Student: The target is an ASCH domain-containing protein from Alphaproteobacteria, possibly just one domain of it, and the binder is an 88-residue minibinder.

Target: MRQPTTLARLYAWHRAALAGKAVPIHEGEPECGWFKTRMVKGGPFVPASISVKREVDENGELAGDERIVCEVNGERCDPAKAWLSICKNPISRVEYLDLQDLQRRHPEMAATHAPIRLRAGQIRP

Starting binder: SFNFGGMSLKQGIKLLRSVLQDIVLGLKTRVAIEFAKQWFVFIVNNSTPEELKEIEKALKEDEEEFGKDEKLIEVFKEMKEYLKKKMQ

Backbone model:
Amino acid sequence: MRQPTTLARLYAWHRAALAGKAVPIHEGEPECGWFKTRMVKGGPFVPASISVKREVDENGELAGDERIVCEVNGERCDPAKAWLSICKNPISRVEYLDLQDLQRRHPEMAATHAPIRLRAGQIRP
Amino acid sequence: SFNFGGMSLKQGIKLLRSVLQDIVLGLKTRVAIEFAKQWFVFIVNNSTPEELKEIEKALKEDEEEFGKDEKLIEVFKEMKEYLKKKMQ
Repeated sequence: MRQPTTLARLYAWHRAALAGKAVPIHEGEPECGWFKTRMVKGGPFVPASISVKREVDENGELAGDERIVCEVNGERCDPAKAWLSICKNPISRVEYLDLQDLQRRHPEMAATHAPIRLRAGQIRP
Repeated sequence: SFNFGGMSLKQGIKLLRSVLQDIVLGLKTRVAIEFAKQWFVFIVNNSTPEELKEIEKALKEDEEEFGKDEKLIEVFKEMKEYLKKKMQ
């Protein structure tokens, strides 16, 4: 592995989606971007992202493999499993950061994003 | 009665008020407005008829305090219309 994938190539899908262009959506083929999604039915949006982690050496070449990383509401997720739900709402990086800031200003919002098992009745984490 | 992740209705009403304050202060207003609308709908949808009366009282108090802010005129109009429909 020689050169890291450019940011322009990594985020091409996201740029096209934000511009309102038709973009391919394939199960198991996540695309880099910033998104919003809901953790509970009828609940508020939370931030989500898909990015690539990589390390470069002193020559600007990859020191290892590029690894796809997905975060939903600050938690690491399997990008292939999350993809079909989060791809529905691509957002700008600015909106993504604003959602994160809103959550930091209001820590009580954690209850509004409660785990999926709240939908199953009275069971609590 | 309303209970969501251990949050009482009073706590849910308080969260709404704190986000409305962010909007008045101009802090991330677009995402704060979206949250406020979604959260209001959520607490209304998950409240008993008696709890809706408590929500109505709180909404009137919030509107008296914040309702002249230009960013919130339509927000309060939408919230009042939604609550009125649900209380029928």

What is the site like?

Tutor: It spans a largely helical stretch of the target from E95 to A114, a loop including V40 to F45, and K36 on a strand. Charged side chains surround nonpolar ones such as L102 and M109. The binder meets it with two helices, the loop between them and an N-terminal loop. All the structures and binding changes here are computed, not measured.

Student: With the starting binder as our reference, is the variant with N3Q and G6W an improvement or a regression?

Tutor: Neither; it is predicted to perform on par. Both positions lie in the N-terminal loop and initially make no steady contact. Q3 still makes none, while W6 packs on the target's Q122 and R124 and forms a backbone hydrogen bond with Q122. The added contacts bring no clear gain, so the reference stays.

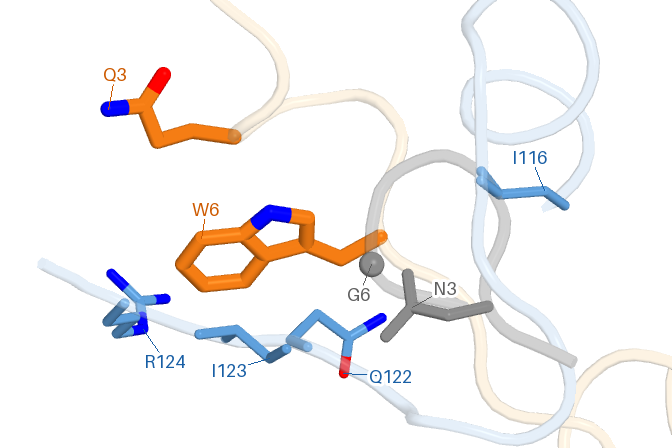
G6W and N3Q near target Q122 and R124, with old side chains gray, new ones orange and target residues blue. In every panel, a dashed line is a polar contact in that particular model; the text counts only contacts that most of the models share.

Student: Does binding survive L15M, D22S and L27A intact?

Tutor: No, it is predicted to weaken. In the first helix, L15 packs on the target's H106, E108 and M109; methionine keeps only the last two. S22 still hydrogen-bonds to H106 but, being uncharged, loses aspartate's salt bridge to target R105. In the connecting loop, A27 gives up leucine's faint touch on R105. Any of these losses could contribute.

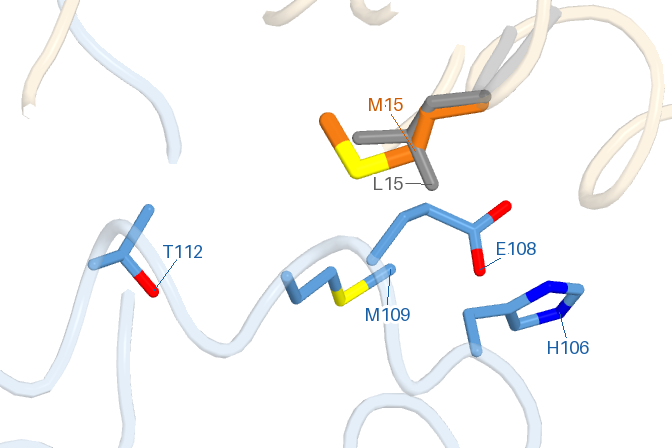
L15M beside target H106, E108 and M109.

Student: How do S18G, D22L and F42H alter recognition of the target?

Tutor: Predicted recognition worsens greatly, and no reliable pose emerges. In the reference, S18 and D22 both hydrogen-bond to target H106, while F42, in the second helix, rests on target G42 and G43. Glycine and leucine side chains cannot supply those bonds or the salt bridge to R105, and histidine is a more polar cover for the glycines.

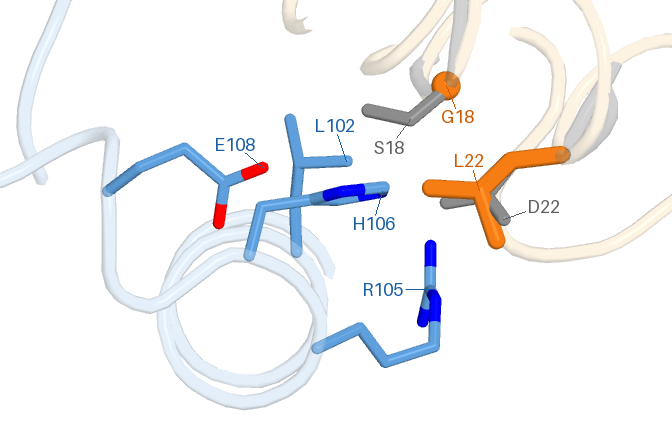
D22L and S18G near target R105 and H106.

Student: Tell me plainly whether G5D with L15H helps or harms binding.

Tutor: It harms predicted binding badly. D5 only grazes target A111, as glycine does. H15 gains a hydrogen bond to target E108 but stops packing on H106, as does the binder's D22. A new polar bond may be poor compensation for leucine's nonpolar fit.

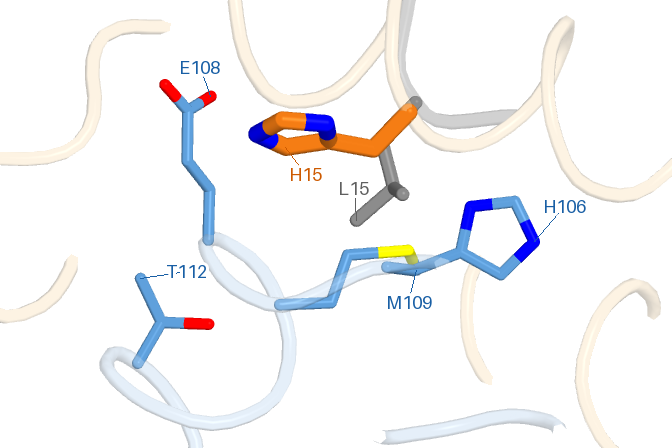
L15H beside target H106, E108 and M109.

Student: How do F4Y, G5Y and D22N change affinity?

Tutor: They are predicted to lower it sharply. Y4 keeps phenylalanine's packing on target V40 and T112 but loses A111, and Y5 spreads across all three plus A114 and P115. Neutral N22, however, loses both the salt bridge to R105 and the hydrogen bond to H106. Those may matter more than extra loop packing.

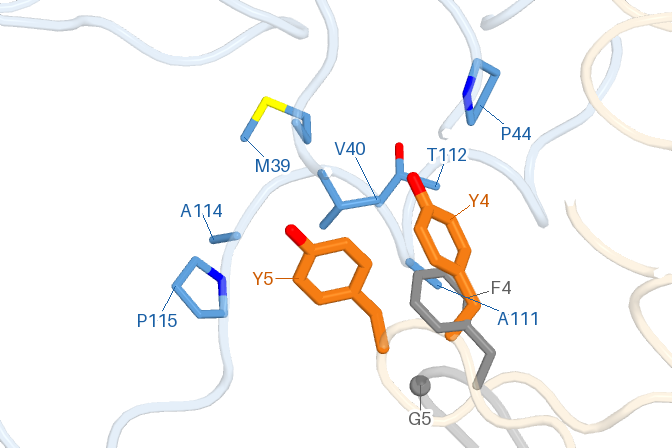
F4Y and G5Y near target V40, A111, T112, A114 and P115.

Student: V19A with R30N: keep or toss?

Tutor: Toss; predicted binding is far worse. V19 in the first helix packs on target H106, which the smaller alanine hardly reaches. R30 in the second helix forms a salt bridge with target E95, whereas short, neutral asparagine finds no steady partner.

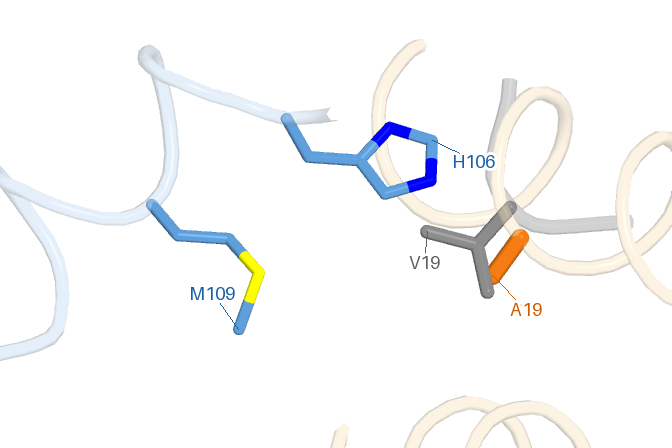
V19A near target H106 and M109.

Student: Is the variant with V19Q and Q38N a step forward or back?

Tutor: A large step back in the predictions, with no dependable pose. V19Q puts a polar group where valine packs on target H106. The binder's Q38 lies on target P44 and F45 and hydrogen-bonds to the F45 backbone; asparagine, one carbon shorter, may not reach.

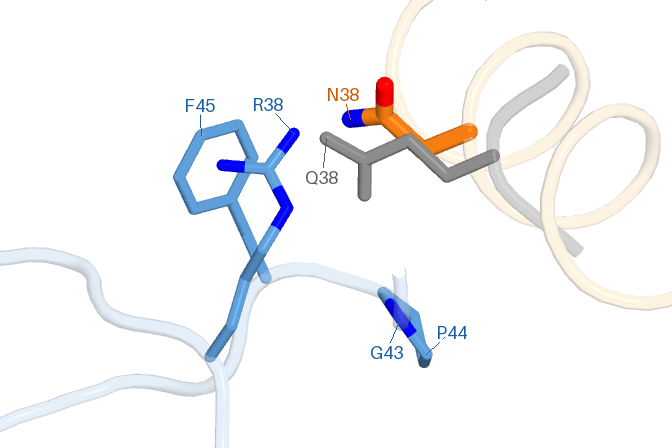
Q38N near target P44 and F45.

Student: Does binding hold up under L27I and E34Q?

Tutor: Yes, and it is predicted to improve. I27 packs on target R105, which leucine only brushes. In the second helix, E34 forms a salt bridge with target K36 but sits near the like-charged E95. Glutamine hydrogen-bonds to K36 and still packs on F45, presumably without that repulsion. Either replacement could drive the gain, and both enter the new reference.

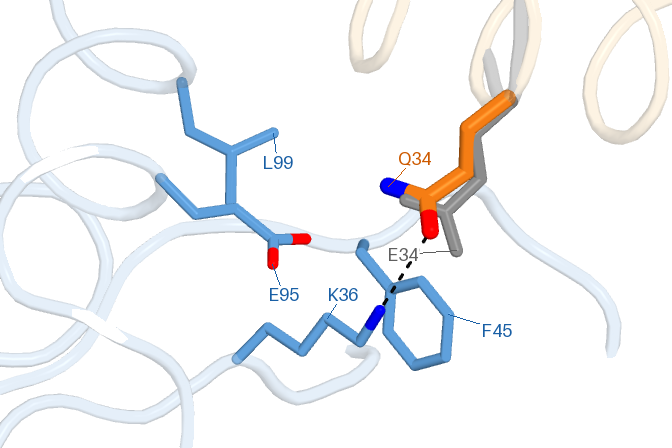
E34Q among target K36, F45 and E95.

Student: What do M7Q, S18T and F42I do to recognition?

Tutor: Predicted recognition is about unchanged. In the N-terminal loop, Q7 keeps methionine's packing on target A111 and trades packing on E108 for a hydrogen bond to its backbone. T18 only skims H106 and E108, like serine in this reference. I42 still covers target G42 and G43 and adds P44. These positions seem to have some latitude, but the reference stays.

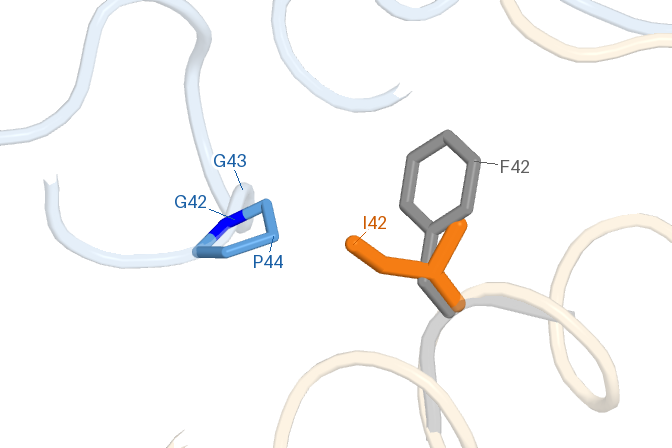
F42I beside target G42, G43 and P44.

Student: Do L15R and F35T help or harm?

Tutor: They do severe predicted harm, leaving no credible pose. F35, in the second helix, spans target P44, L102 and M109, and L15 also packs on M109. A small threonine and a charged arginine plausibly dismantle this nonpolar centre.

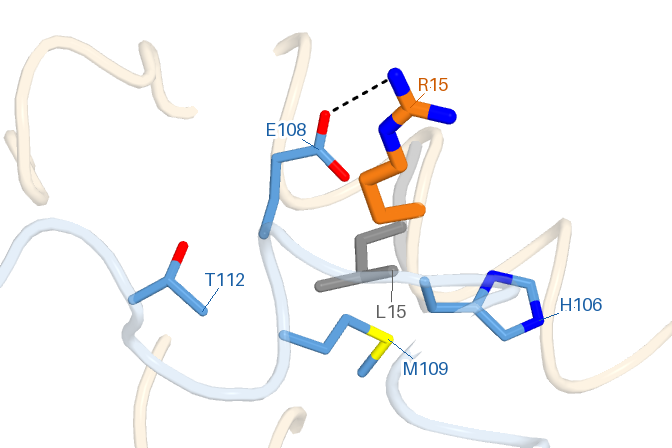
L15R near target H106, E108 and M109.

Student: What happens to affinity with L15F, Q34E and V44A?

Tutor: It is expected to fall steeply, and the pose is uncertain. Q34E restores the starting glutamate, so it is unlikely to explain this alone. Phenylalanine may be too bulky for leucine's place against target H106 and M109. The binder's V44, in the second helix, has no steady target contact, though alanine could affect the fold.

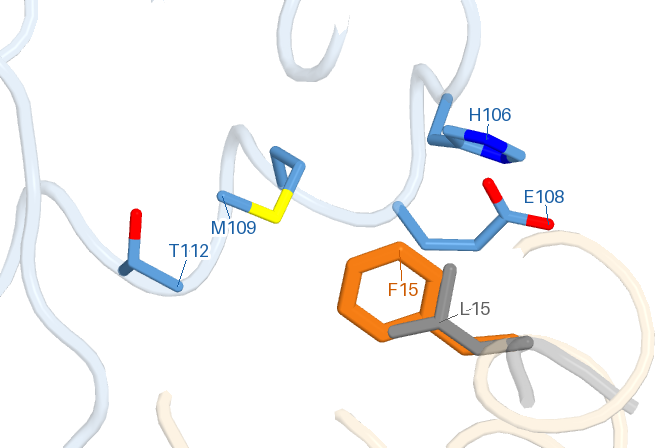
L15F near target H106, E108 and M109.

Student: L15I with R30F: keep or toss?

Tutor: Toss; modelled binding is much worse. Isoleucine matches leucine's size but branches nearer the backbone, and it loses target H106. F30 packs on target E95 but cannot replace arginine's salt bridge. The binder's V31 also loses its packing on target L102.

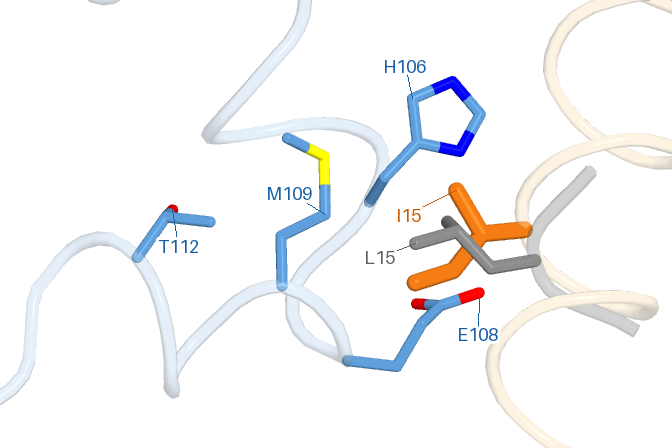
L15I beside target H106, E108 and M109.

Student: Are F4Q, F35Q and Q38Y an improvement or a regression?

Tutor: A large predicted regression, without a trustworthy pose. Glutamines replace two packing rings: F4, here against target V40, T112, A114 and P115, and the central F35. Tyrosine at 38 is also unlikely to reproduce glutamine's hydrogen bond to the target's F45 backbone.

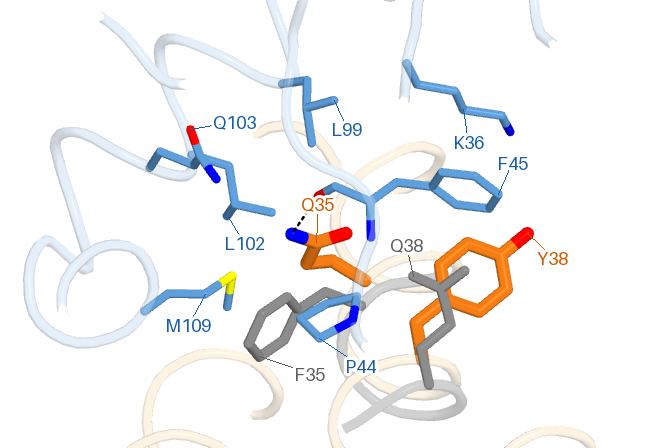
F35Q and Q38Y near target P44, F45, L102 and M109.

Student: Does binding survive G6N and Q34F?

Tutor: No, it weakens greatly in the prediction. N6 loses glycine's slight touch on target I116. F34 still packs on target F45 but cannot hydrogen-bond to K36, and the binder's V31 slips off L102. That suggests position 34 needs a polar tip as well as packing.

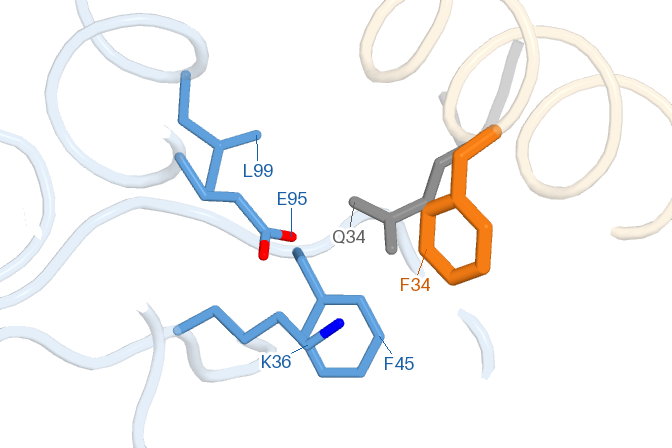
Q34F among target K36, F45 and E95.

Student: How do G5M, R30K and A32V affect recognition?

Tutor: Predicted recognition is far worse. M5 merely grazes target A111 and A114. K30 keeps the positive charge yet loses the salt bridge to E95, so arginine's reach and shape may matter. V32 gains packing on target L102 while its neighbour V31 loses it, perhaps through crowding.

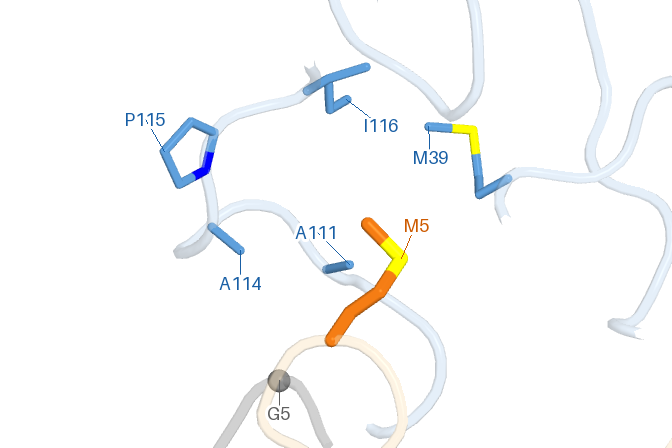
G5M near target A111, A114, P115 and I116.

Student: Plainly, do M7W, L15T and F42Y help or harm?

Tutor: They harm predicted binding heavily, and no convincing pose remains. Tryptophan adds bulk where M7 meets target E108 and A111, threonine shrinks L15's nonpolar surface, and tyrosine adds a hydroxyl near target G42 and G43. Without a pose, the contacts cannot say which matters most.

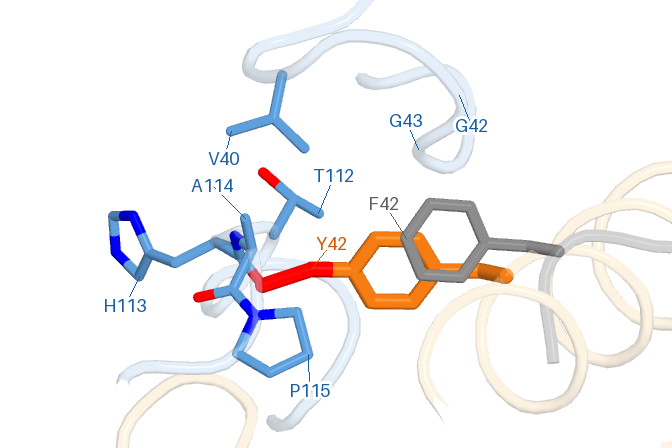
F42Y near target V40, G42 and G43.

Student: How do N3F, F4Y and G5N change affinity?

Tutor: They are predicted to raise it, and all three join the reference. F3 makes no steady contact, where asparagine brushes target I116. Y4 packs on A111 and T112, giving up V40, A114 and P115. N5 turns glycine's glancing contacts into packing on A111 and a hydrogen bond to its backbone. That bond may anchor the loop, though its effect is not isolated. F4Y also appears in a much poorer variant, so its company evidently matters.

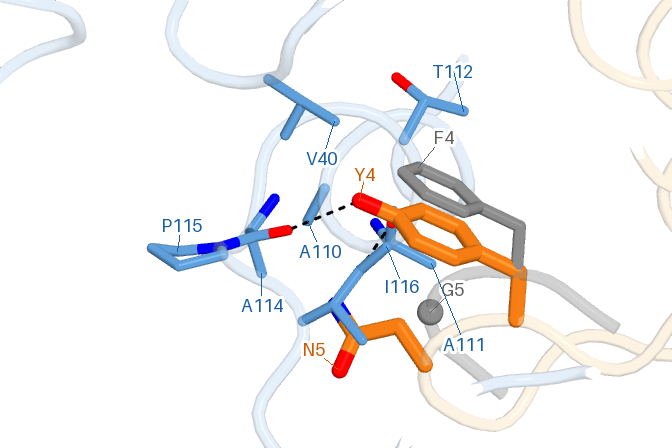
F4Y and G5N beside target A111 and T112.

Student: F2W with L15S: keep or toss?

Tutor: Toss; predicted binding drops a long way. W2, in the N-terminal loop, reaches target I116, where phenylalanine has no steady contact. S15 hydrogen-bonds to E108 but loses H106, echoing histidine at this position. The binder's Q34 also loses its hydrogen bond to target K36.

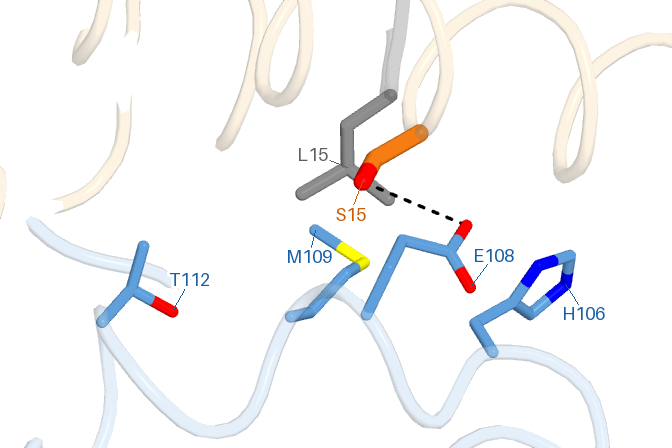
L15S beside target H106, E108 and M109.

Student: Which design is best overall?

Tutor: The one combining L27I and E34Q with N3F, F4Y and G5N. It is predicted to bind better than the start, with a confidently modelled interface.

Its sequence: SFFYNGMSLKQGIKLLRSVLQDIVLGIKTRVAIQFAKQWFVFIVNNSTPEELKEIEKALKEDEEEFGKDEKLIEVFKEMKEYLKKKMQ

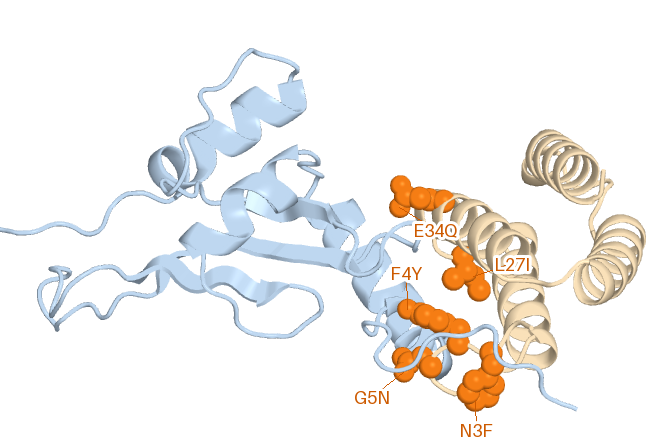
The final complex, with the target pale blue, the binder pale orange and side chains that differ from the start as orange spheres.

Student: So what does this target want from a binder?

Tutor: The predictions favor a closely fitted nonpolar centre: the binder's L15 and V19 against target H106, V31 against L99 and L102, and an aromatic F35 spanning P44, L102 and M109. Every variant replacing L15 fares worse, though each carries other replacements too.

Around that centre, they favor matched polar partners: binder D22 for target R105 and H106, R30 for E95, a neutral Q34 for K36, and Q38 for the F45 backbone. The best design also packs I27 on R105 and bonds N5 to the A111 backbone, while binder positions 7, 18 and 42 appear to tolerate some change.

The predictions argue against shrinking the central side chains or making them polar, removing the salt bridges at 22 and 30, and counting on extra loop contacts to offset those losses.